A histidine on a helix of the target, the anti-sigma factor antagonist from Mycolicibacterium, lay in the midst of the binding site, with a phenylalanine one turn away and an arginine beside it. The binder was a helical miniprotein of 94 residues. All structures and effects on binding described here were computed, not measured, and may be mistaken.

Target sequence: MTTLSAPELPIPMALPHSGLASPPWVGHAARFTGRVLRSSVAVISAEGDIDASNADALTEYTLGRVNGCRGLVLDLGDLNFFSADGFSALHRISVNCARFGTGWAIVPGSAASRVLRICDPQDSLPLADTVEAALRKLTASSPEPG

Starting binder: SEEEDAEILREAIEVLLRMLAEDFSDSPFLRNLIQIMRSVVSSFSSESREAFEKLLDKLEDRLDKGDNKDIVEKLIKAARAIIEAYDAERRRRQ

Backbone model:
């Protein structure tokens, strides 16, 4: 699969990559927040309900912060509801993390765990019980000092 | 319940099918779609189940051989047929 898999950035003037909290995304049913840790790991959190109205927004918010990072933690622990559209968002994120060479983990919480248990029985998506466990997985697997 | 789980799986096929229409065809994605279809098919009557399982076995074998263009079109057709069969079976139960 030949691609522009490594990001071919235009020559940007300056982009904030770390040390800054991302502005939140606030929709009708859900809120997304994010921050980039000193280890260059993005932590994206979602709360509320994920359905067809906002699954694409979750994908876009997450991917807007994963480029240039060594890792991603997607924290879904505060969701009340998670639909099949949310599941498709996880696949879009997974493929793009692979393209960027970015390791990632999902903290699913109870809502997403139910859907993933049903829809991902082969455990193809990388799960962790807590954000702390996710961070340990990302640093333990093959740390490249950045 | 089993009925709620099957409906979630059916909806997952629908959304993944839309991703195929966007040329989203990486091998891990296609394998997951096949496995979701197998899960739905496992609840069908023995005749329908056997027919769909053989179809899915062939598609998975072709995926292993790297035949991505033909497999995407065939996966779309298989997914639609499975959804139609699921919906028909659900109507008969009601």
């Amino acid at each position: 699969m030949t691609t522009l898999s490594a990001p071919e950035l235009p020559i940007p003037m300056a982009l904030p990559h770390s040390g800054l909290a991302s502005p939140p995304w606030v929709g009708h049913a859900a809120r997304f927040t994010g921050r980039v840790l000193r280890s260059s790991v993005a932590v994206i959190s979602a709360e509320g309900d994920i359905d067809a109205s906002n699954a694409d927004a979750l994908t876009e918010y997450t991917l807007g912060r994963v480029n240039g990072c060594r890792g991603l933690v997607l924290d879904l622990g505060d969701l009340n509801f998670f639909s099949a559209d949310g599941f498709s968002a996880l696949h879009r994120i997974s493929v793009n993390c692979a393209r960027f060479g970015t390791g990632w983990a999902i903290v699913p919480g109870s809502a997403a765990s139910r859907v993933l248990r049903i829809c991902d029985p082969q455990d193809s998506l990388p799960l962790a019980d807590t954000v702390e466990a996710a961070l340990r997985k990302l640093t333990a697997s093959s740390p490249e000092p950045g | 319940s089993e009925e709620e789980d099957a409906e979630i799986l059916r909806e997952a096929i629908e959304v993944l099918l839309r991703m195929l229409a966007e040329d989203f065809s990486d091998s891990p994605f296609l394998r997951n779609l096949i496995q979701i279809m197998r899960s739905v098919v496992s609840s069908f009557s023995s005749e329908s189940r056997e027919a769909f399982e053989k179809l899915l076995d062939k598609l998975e074998d072709r995926l292993d051989k790297g035949d991505n263009k033909d497999i995407v079109e065939k996966l779309i057709k298989a997914a639609r047929a499975i959804i139609e069969a699921y919906d028909a079976e659900r109507r008969r139960r009601q």

That histidine, H91, met F29 and N32 on the binder's second helix. Binder residues I8, L9, L16 and I36 covered a nonpolar patch formed by target F87, I118 and C119. Along the binder's first helix, E4, R18 and E22 formed salt bridges with target R114, D85 and R92, respectively.

## Candidate 1: L9W and F24W

The binder replacements L9W and F24W together scored far below the starting design. L9, in the first helix, had rested against target I118 and C119, and F24, in the following loop, against target R92 and V95. Tryptophan may have been too bulky at either site, but the candidate could not be placed reliably on the target, so its contacts were unknown.

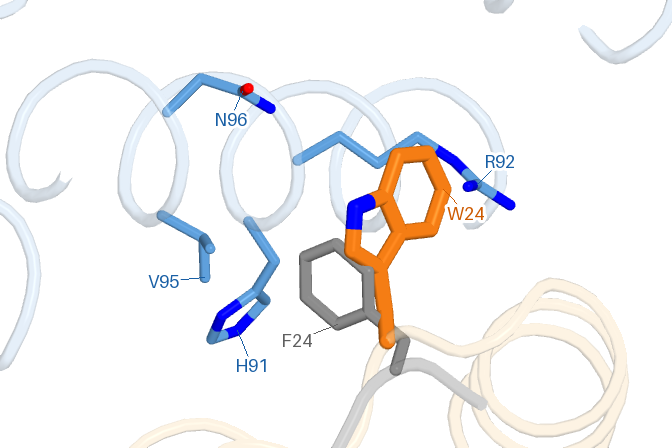
F24W is shown near target H91, R92, V95 and N96, with the variant laid onto the earlier design's pose, the old side chain gray, the new one orange and target residues blue. Throughout, dashed lines are the polar contacts of just the one model drawn; the text follows the consensus of the predictions, so the two can differ.

## Candidate 2: I8A and F24Y

Combining I8A with F24Y was expected to reduce affinity greatly, and no dependable binding geometry emerged. Alanine removed most of the first-helix side chain that had touched target I118, while tyrosine added a hydroxyl to the loop ring beside target R92 and V95. Either lost packing or an awkwardly placed polar group could have been responsible.

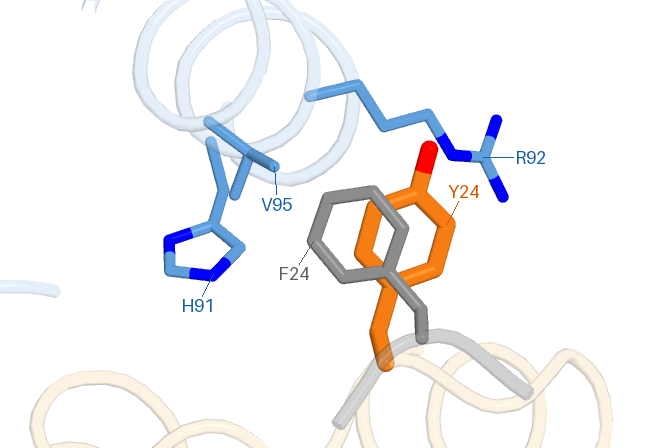
F24Y is shown with target H91, R92 and V95.

## Candidate 3: F24D and I36D

With F24D and I36D, the design was expected to be a much weaker binder, and its position on the target was uncertain. I36 had reached from the second helix to target F87 and C119. Both replacements put a carboxylate where a hydrophobic group had packed, and stripping water from a charge is costly, although neither was tested alone.

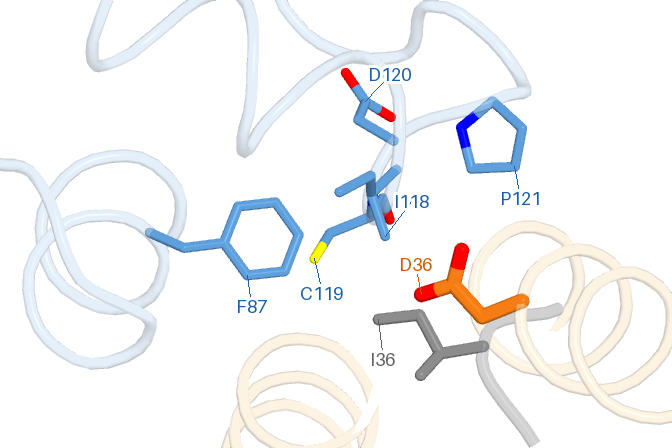
I36D appears beside target F87, I118, C119, D120 and P121.

## Candidate 4: D5E and L16M

The first-helix pair D5E and L16M scored above the starting design and became the current lead. D5 had packed against target I118. Glutamate, longer by one methylene, kept that contact and also formed a salt bridge with target R117. L16 had lain against target F87, whereas methionine only grazed F87 and H91. The added reach of the acid offered a plausible explanation, but the credit could not be divided between the replacements.

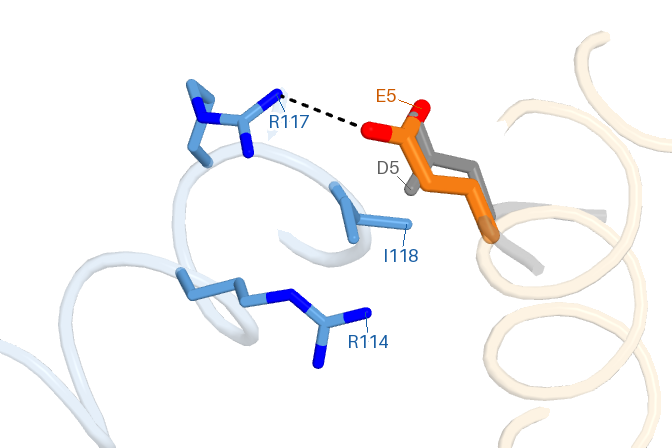
D5E is shown with target R114, R117 and I118.

## Candidate 5: F29H and S39L

Introduced into the second helix, F29H and S39L gave a candidate far inferior to the current lead by the score. F29 had packed against target H91, while S39 had no lasting contact with the target. The pair made a contacting ring more polar and a small side chain bulkier, but without a trustworthy model of the complex the cause remained open.

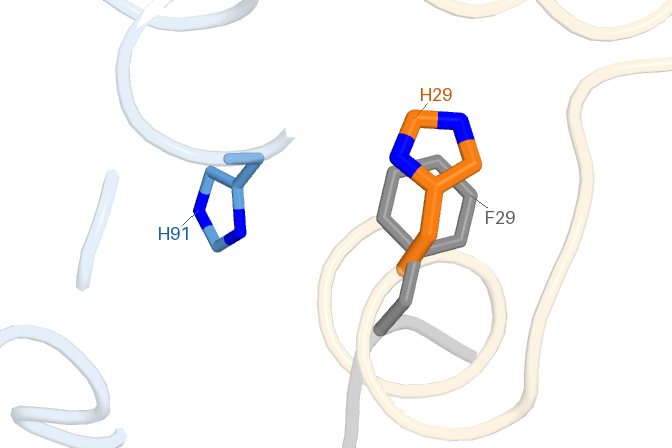
F29H appears next to target H91.

## Candidate 6: V15A and D61A

V15A and D61A were together expected to enhance affinity, and both joined the current lead. In the first helix, V15 had touched target A84, D85 and S88. Alanine retained A84 and D85, and the neighboring binder residue M16 now settled against target F87. Binder position 61, in the third helix, made no steady contact before or after. A smaller residue at 15 may have let the helix seat better, though an indirect contribution from D61A could not be excluded.

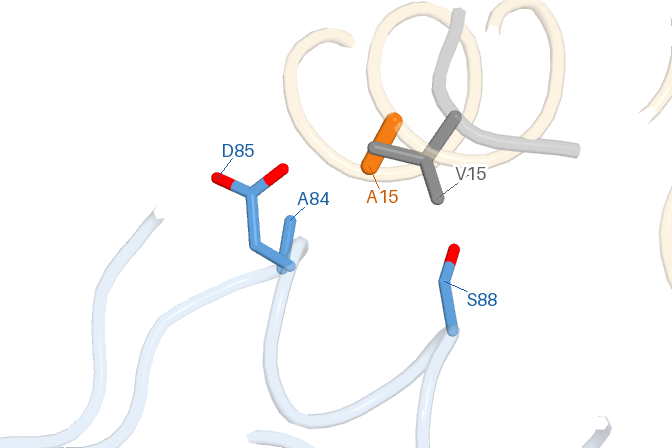
V15A is shown with target A84, D85 and S88.

## Candidate 7: M16T and F24Q

The candidate carrying M16T and F24Q scored far below the current lead. Threonine gave up methionine's packing against target F87 and merely brushed S88. Glutamine skimmed target R92, V95 and R99, where phenylalanine had packed against R92 and V95. Binder A15 also traded its contact with target A84 for a backbone hydrogen bond to S88, and binder R18 came near the like charge of target R92. Lost hydrophobic packing probably outweighed any new contacts.

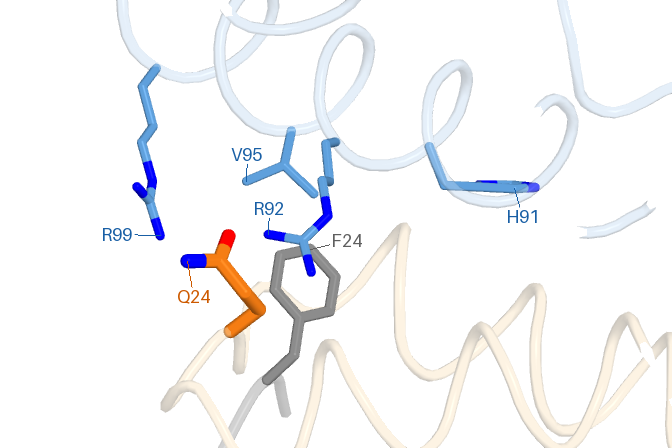
F24Q appears among target H91, R92, V95 and R99.

## Candidate 8: N32F

On its own, N32F was expected to reduce affinity sharply. The second-helix asparagine had packed against target H91 and formed hydrogen bonds to both H91 and the backbone of target C119. Phenylalanine kept the packing but could make neither bond, and binder M16 lost its hold on target F87. The amide therefore seemed to provide a polar anchor that a larger nonpolar surface could not replace.

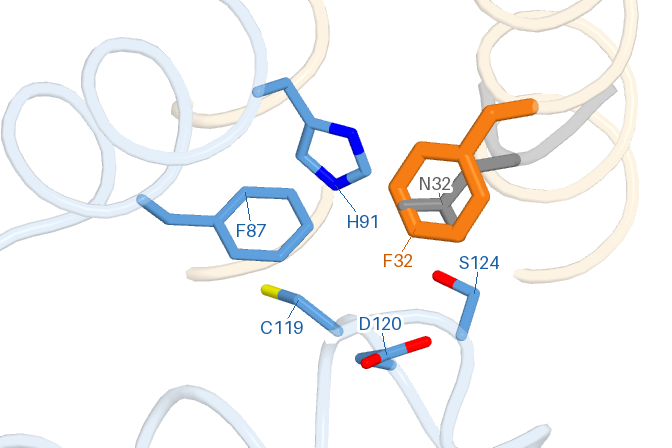
N32F is shown with target F87, H91, C119, D120 and S124.

## Candidate 9: E4K and A15M

E4K with A15M was expected to make a much weaker binder, for which no reliable placement was found. Lysine reversed the charge that had paired with target R114, and methionine put a long side chain where alanine had fitted against target A84 and D85. Repulsion, crowding or both might have dislodged the first helix.

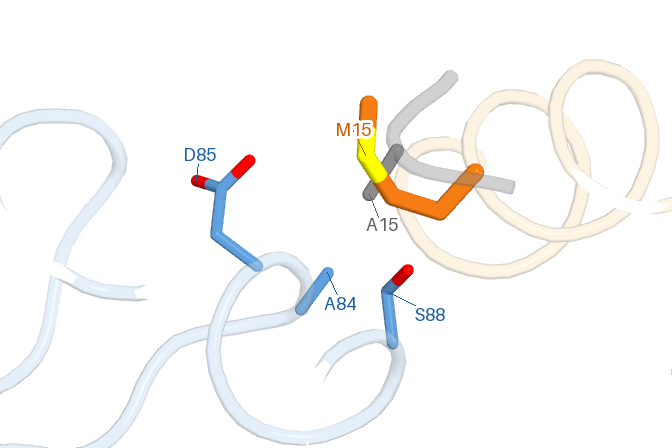
A15M appears beside target A84, D85 and S88.

## Candidate 10: E4P and E22L

The replacements E4P and E22L left the design far inferior by the score. Each removed a salt bridge from the first helix: proline scarcely reached target R114, and leucine, in place of the partner of target R92, found no stable contact. The loss of these charge pairs was a likely cause, and proline may also have disturbed the start of the helix.

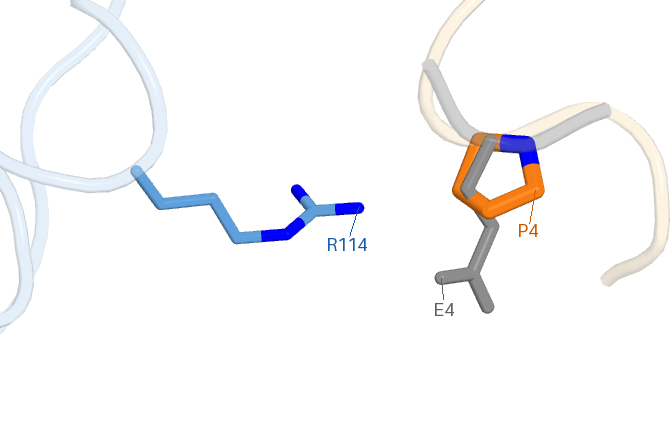
E4P is shown with target R114.

## Candidate 11: S25L

The single replacement S25L scored above the current lead and was carried forward. Neither serine nor leucine at this loop position touched the target consistently, so the contacts did not explain the gain. An effect on the shape of the loop, between the binder's contacting residues F24 and D26, was only a possibility.

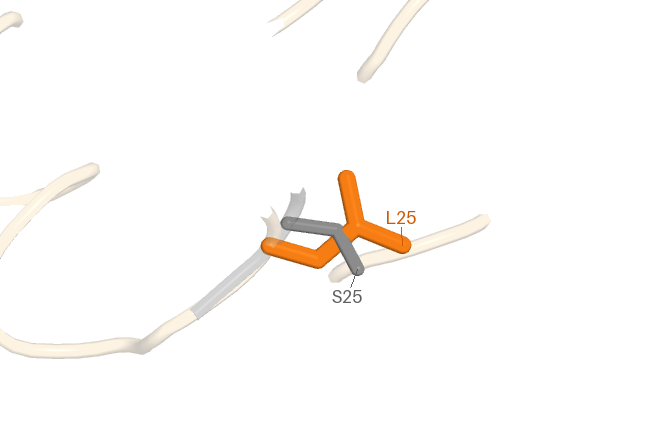
S25L is shown with no target residue close enough to be drawn.

## Candidate 12: S27A and F29H

Together, S27A and F29H were expected to reduce affinity substantially. Position 27, in the binder's second helix, had no steady target contact in either form. H29 kept the packing against target H91, added S94 and V95, and formed a hydrogen bond to S94. Binder A12 and M16 gained contacts too, but in the loop, F24 withdrew from target R92 and V95, and D26 from V95. The gains apparently did not compensate for what was lost.

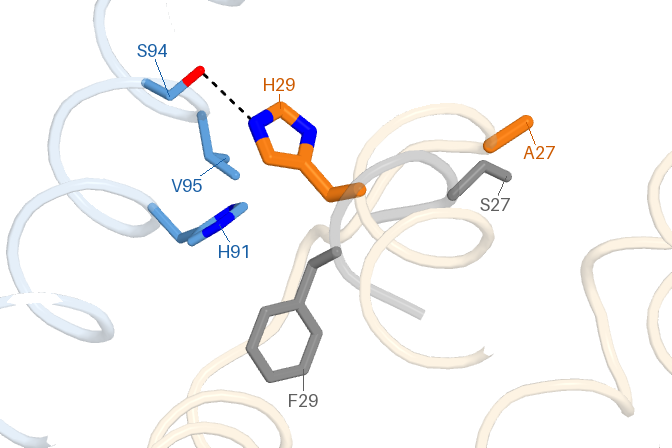
F29H and S27A are shown with target H91, S94 and V95.

## Candidate 13: Q35Y

Q35Y scored below the current lead. The second-helix glutamine had made only glancing contact with target Q122, whereas tyrosine lay against target P121. Aromatic rings often pack well on proline, so the new contact offered no clear reason for the decline.

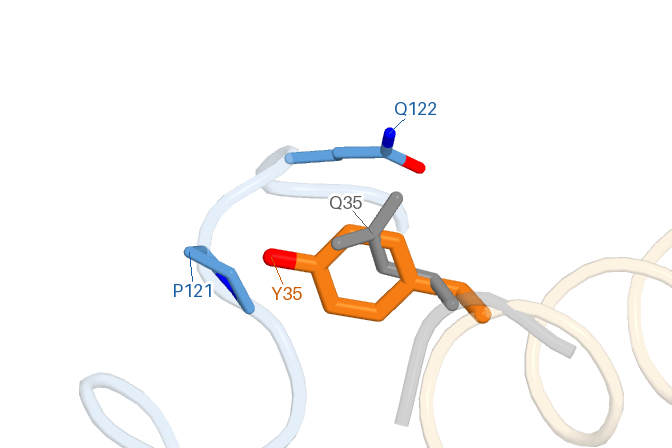
Q35Y appears beside target P121 and Q122.

## Candidate 14: M19H and N32F

A design bearing M19H and N32F was expected to be a far weaker binder. From the first helix, M19 had stretched across target S88, H91 and R92, while histidine touched only R92, to which it formed a hydrogen bond. F32 packed against target F87, H91 and S124 but lacked the asparagine's hydrogen bonds. Although binder D26 gained a salt bridge with target R99, binder M16 and F29 parted from target F87 and H91, respectively, suggesting a poorer fit at the center of the site.

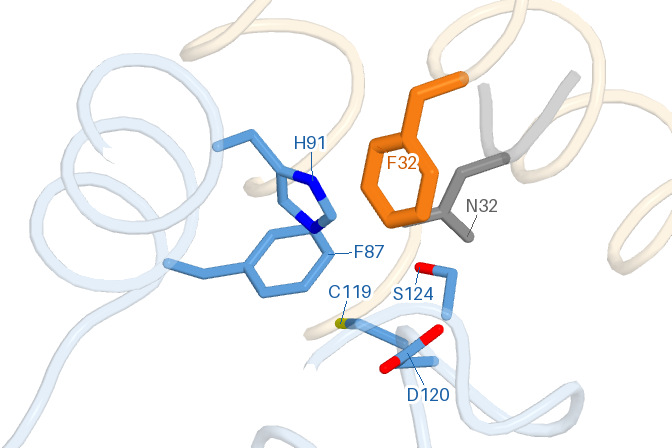
N32F appears among target F87, H91, C119, D120 and S124.

## Candidate 15: F29H and N32F

Pairing F29H with N32F proved far inferior by the score. H29 added a backbone hydrogen bond with target H91 and packing against V95, and F32 spread over target F87, H91, D120, S124 and L125. However, the asparagine's hydrogen bonds were gone, and binder M16, F24 and I36 lost target F87, V95 and C119, respectively. Broader contact at the replaced positions seemed to come at the expense of the surrounding interface.

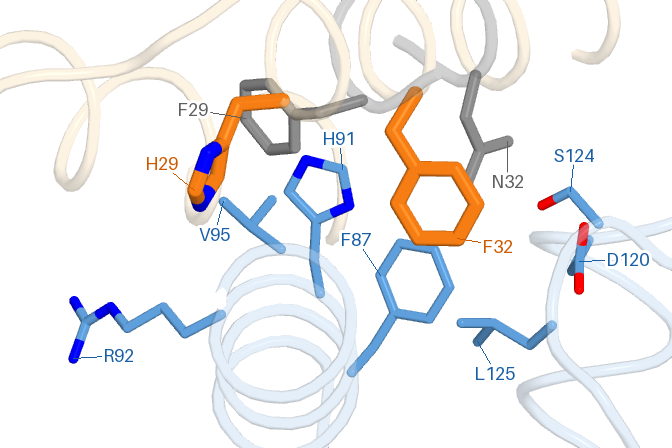
N32F and F29H are shown with target F87, H91, R92, V95, D120, S124 and L125.

## Candidate 16: F29H and E84R

F29H combined with E84R scored far below the current lead. Binder position 84, in the fourth helix, had no persistent target contact with either charge. H29 formed a hydrogen bond to target H91 and packed against H91 and V95, while binder D26 lost target V95 and binder I36 lost target C119. Suspicion fell on the recurring histidine, although this pair did not isolate it.

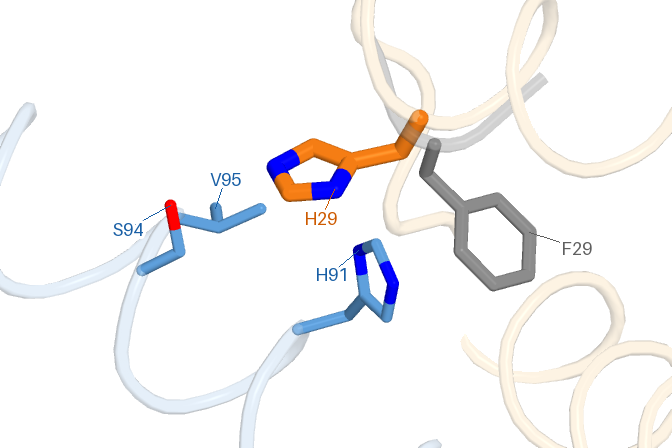
F29H is shown with target H91, S94 and V95.

## Candidate 17: M19H and F29H

The two histidines of M19H and F29H were expected to reduce affinity greatly. H19 kept target R92 but gave up S88 and H91, and H29 again touched target H91 and V95, with a hydrogen bond to H91. Binder E22 lost its salt bridge to target R92, and binder F24 came away from R92 and V95. The polar rings appeared to be poor substitutes for the nonpolar side chains along this target helix.

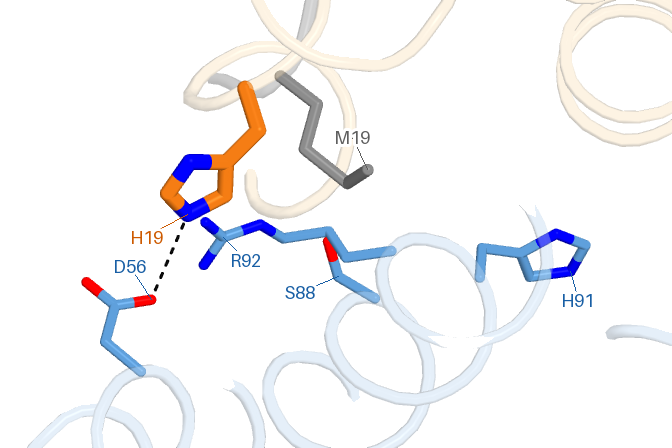
M19H appears with target D56, S88, H91 and R92.

## Candidate 18: F29H

Tested alone, F29H scored far below the current lead. Histidine retained the packing against target H91 and added contact with V95 and a hydrogen bond to S94, while binder A12 and M16 gained target F87 and H91, respectively. These contacts did not explain the decline. Perhaps burying the more polar ring cost more than its hydrogen bond returned. Whatever the cause, F29H was sufficient for a large predicted loss, so its earlier partners could not be judged from those pairings.

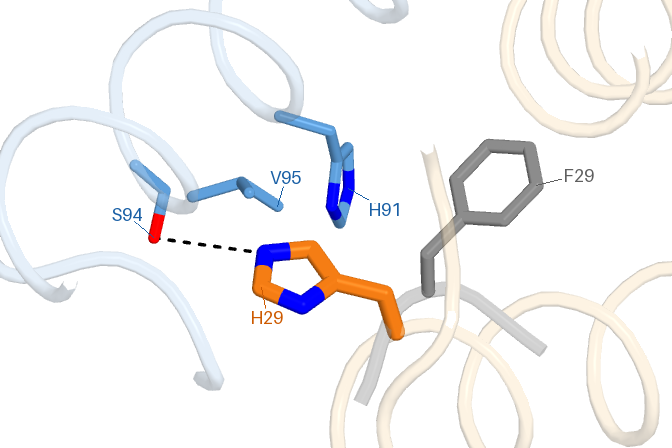
F29H appears beside target H91, S94 and V95.

## The resulting design

The best design overall was candidate 11, which carried D5E, V15A, L16M, S25L and D61A. It scored far above the starting design, and its interface was predicted with confidence.

Final binder: SEEEEAEILREAIEAMLRMLAEDFLDSPFLRNLIQIMRSVVSSFSSESREAFEKLLDKLEARLDKGDNKDIVEKLIKAARAIIEAYDAERRRRQ

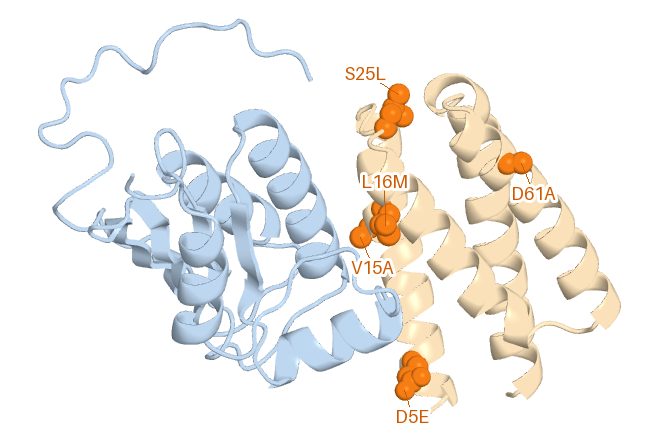
The whole final complex is shown with the target pale blue, the binder pale orange and the side chains that differ from the start as orange spheres.

The predictions favored a binder that surrounded target H91 with nonpolar side chains, M19, F24 and F29, together with the hydrogen-bonding amide of N32. Single replacements gave the clearest support to phenylalanine at 29 and asparagine at 32. The evidence for the other hydrophobic positions came from pairs, and it favored keeping binder I8, L9, M16 and I36 over target F87, I118 and C119, with a small residue at binder position 15 against target A84.

Around this core, the favored design matched binder R18 to target D85 and binder E22 to target R92. Binder E5 packed against target I118, although the earlier salt bridges to target R114 and R117 were not among the final contacts. Leucine was preferred at binder position 25 despite having no steady target contact. The predictions disfavored histidine at binder position 29, phenylalanine at 32 and, less strongly, tyrosine at 35, as well as combinations that removed charge pairs or put polar or much bulkier groups into the nonpolar contacts.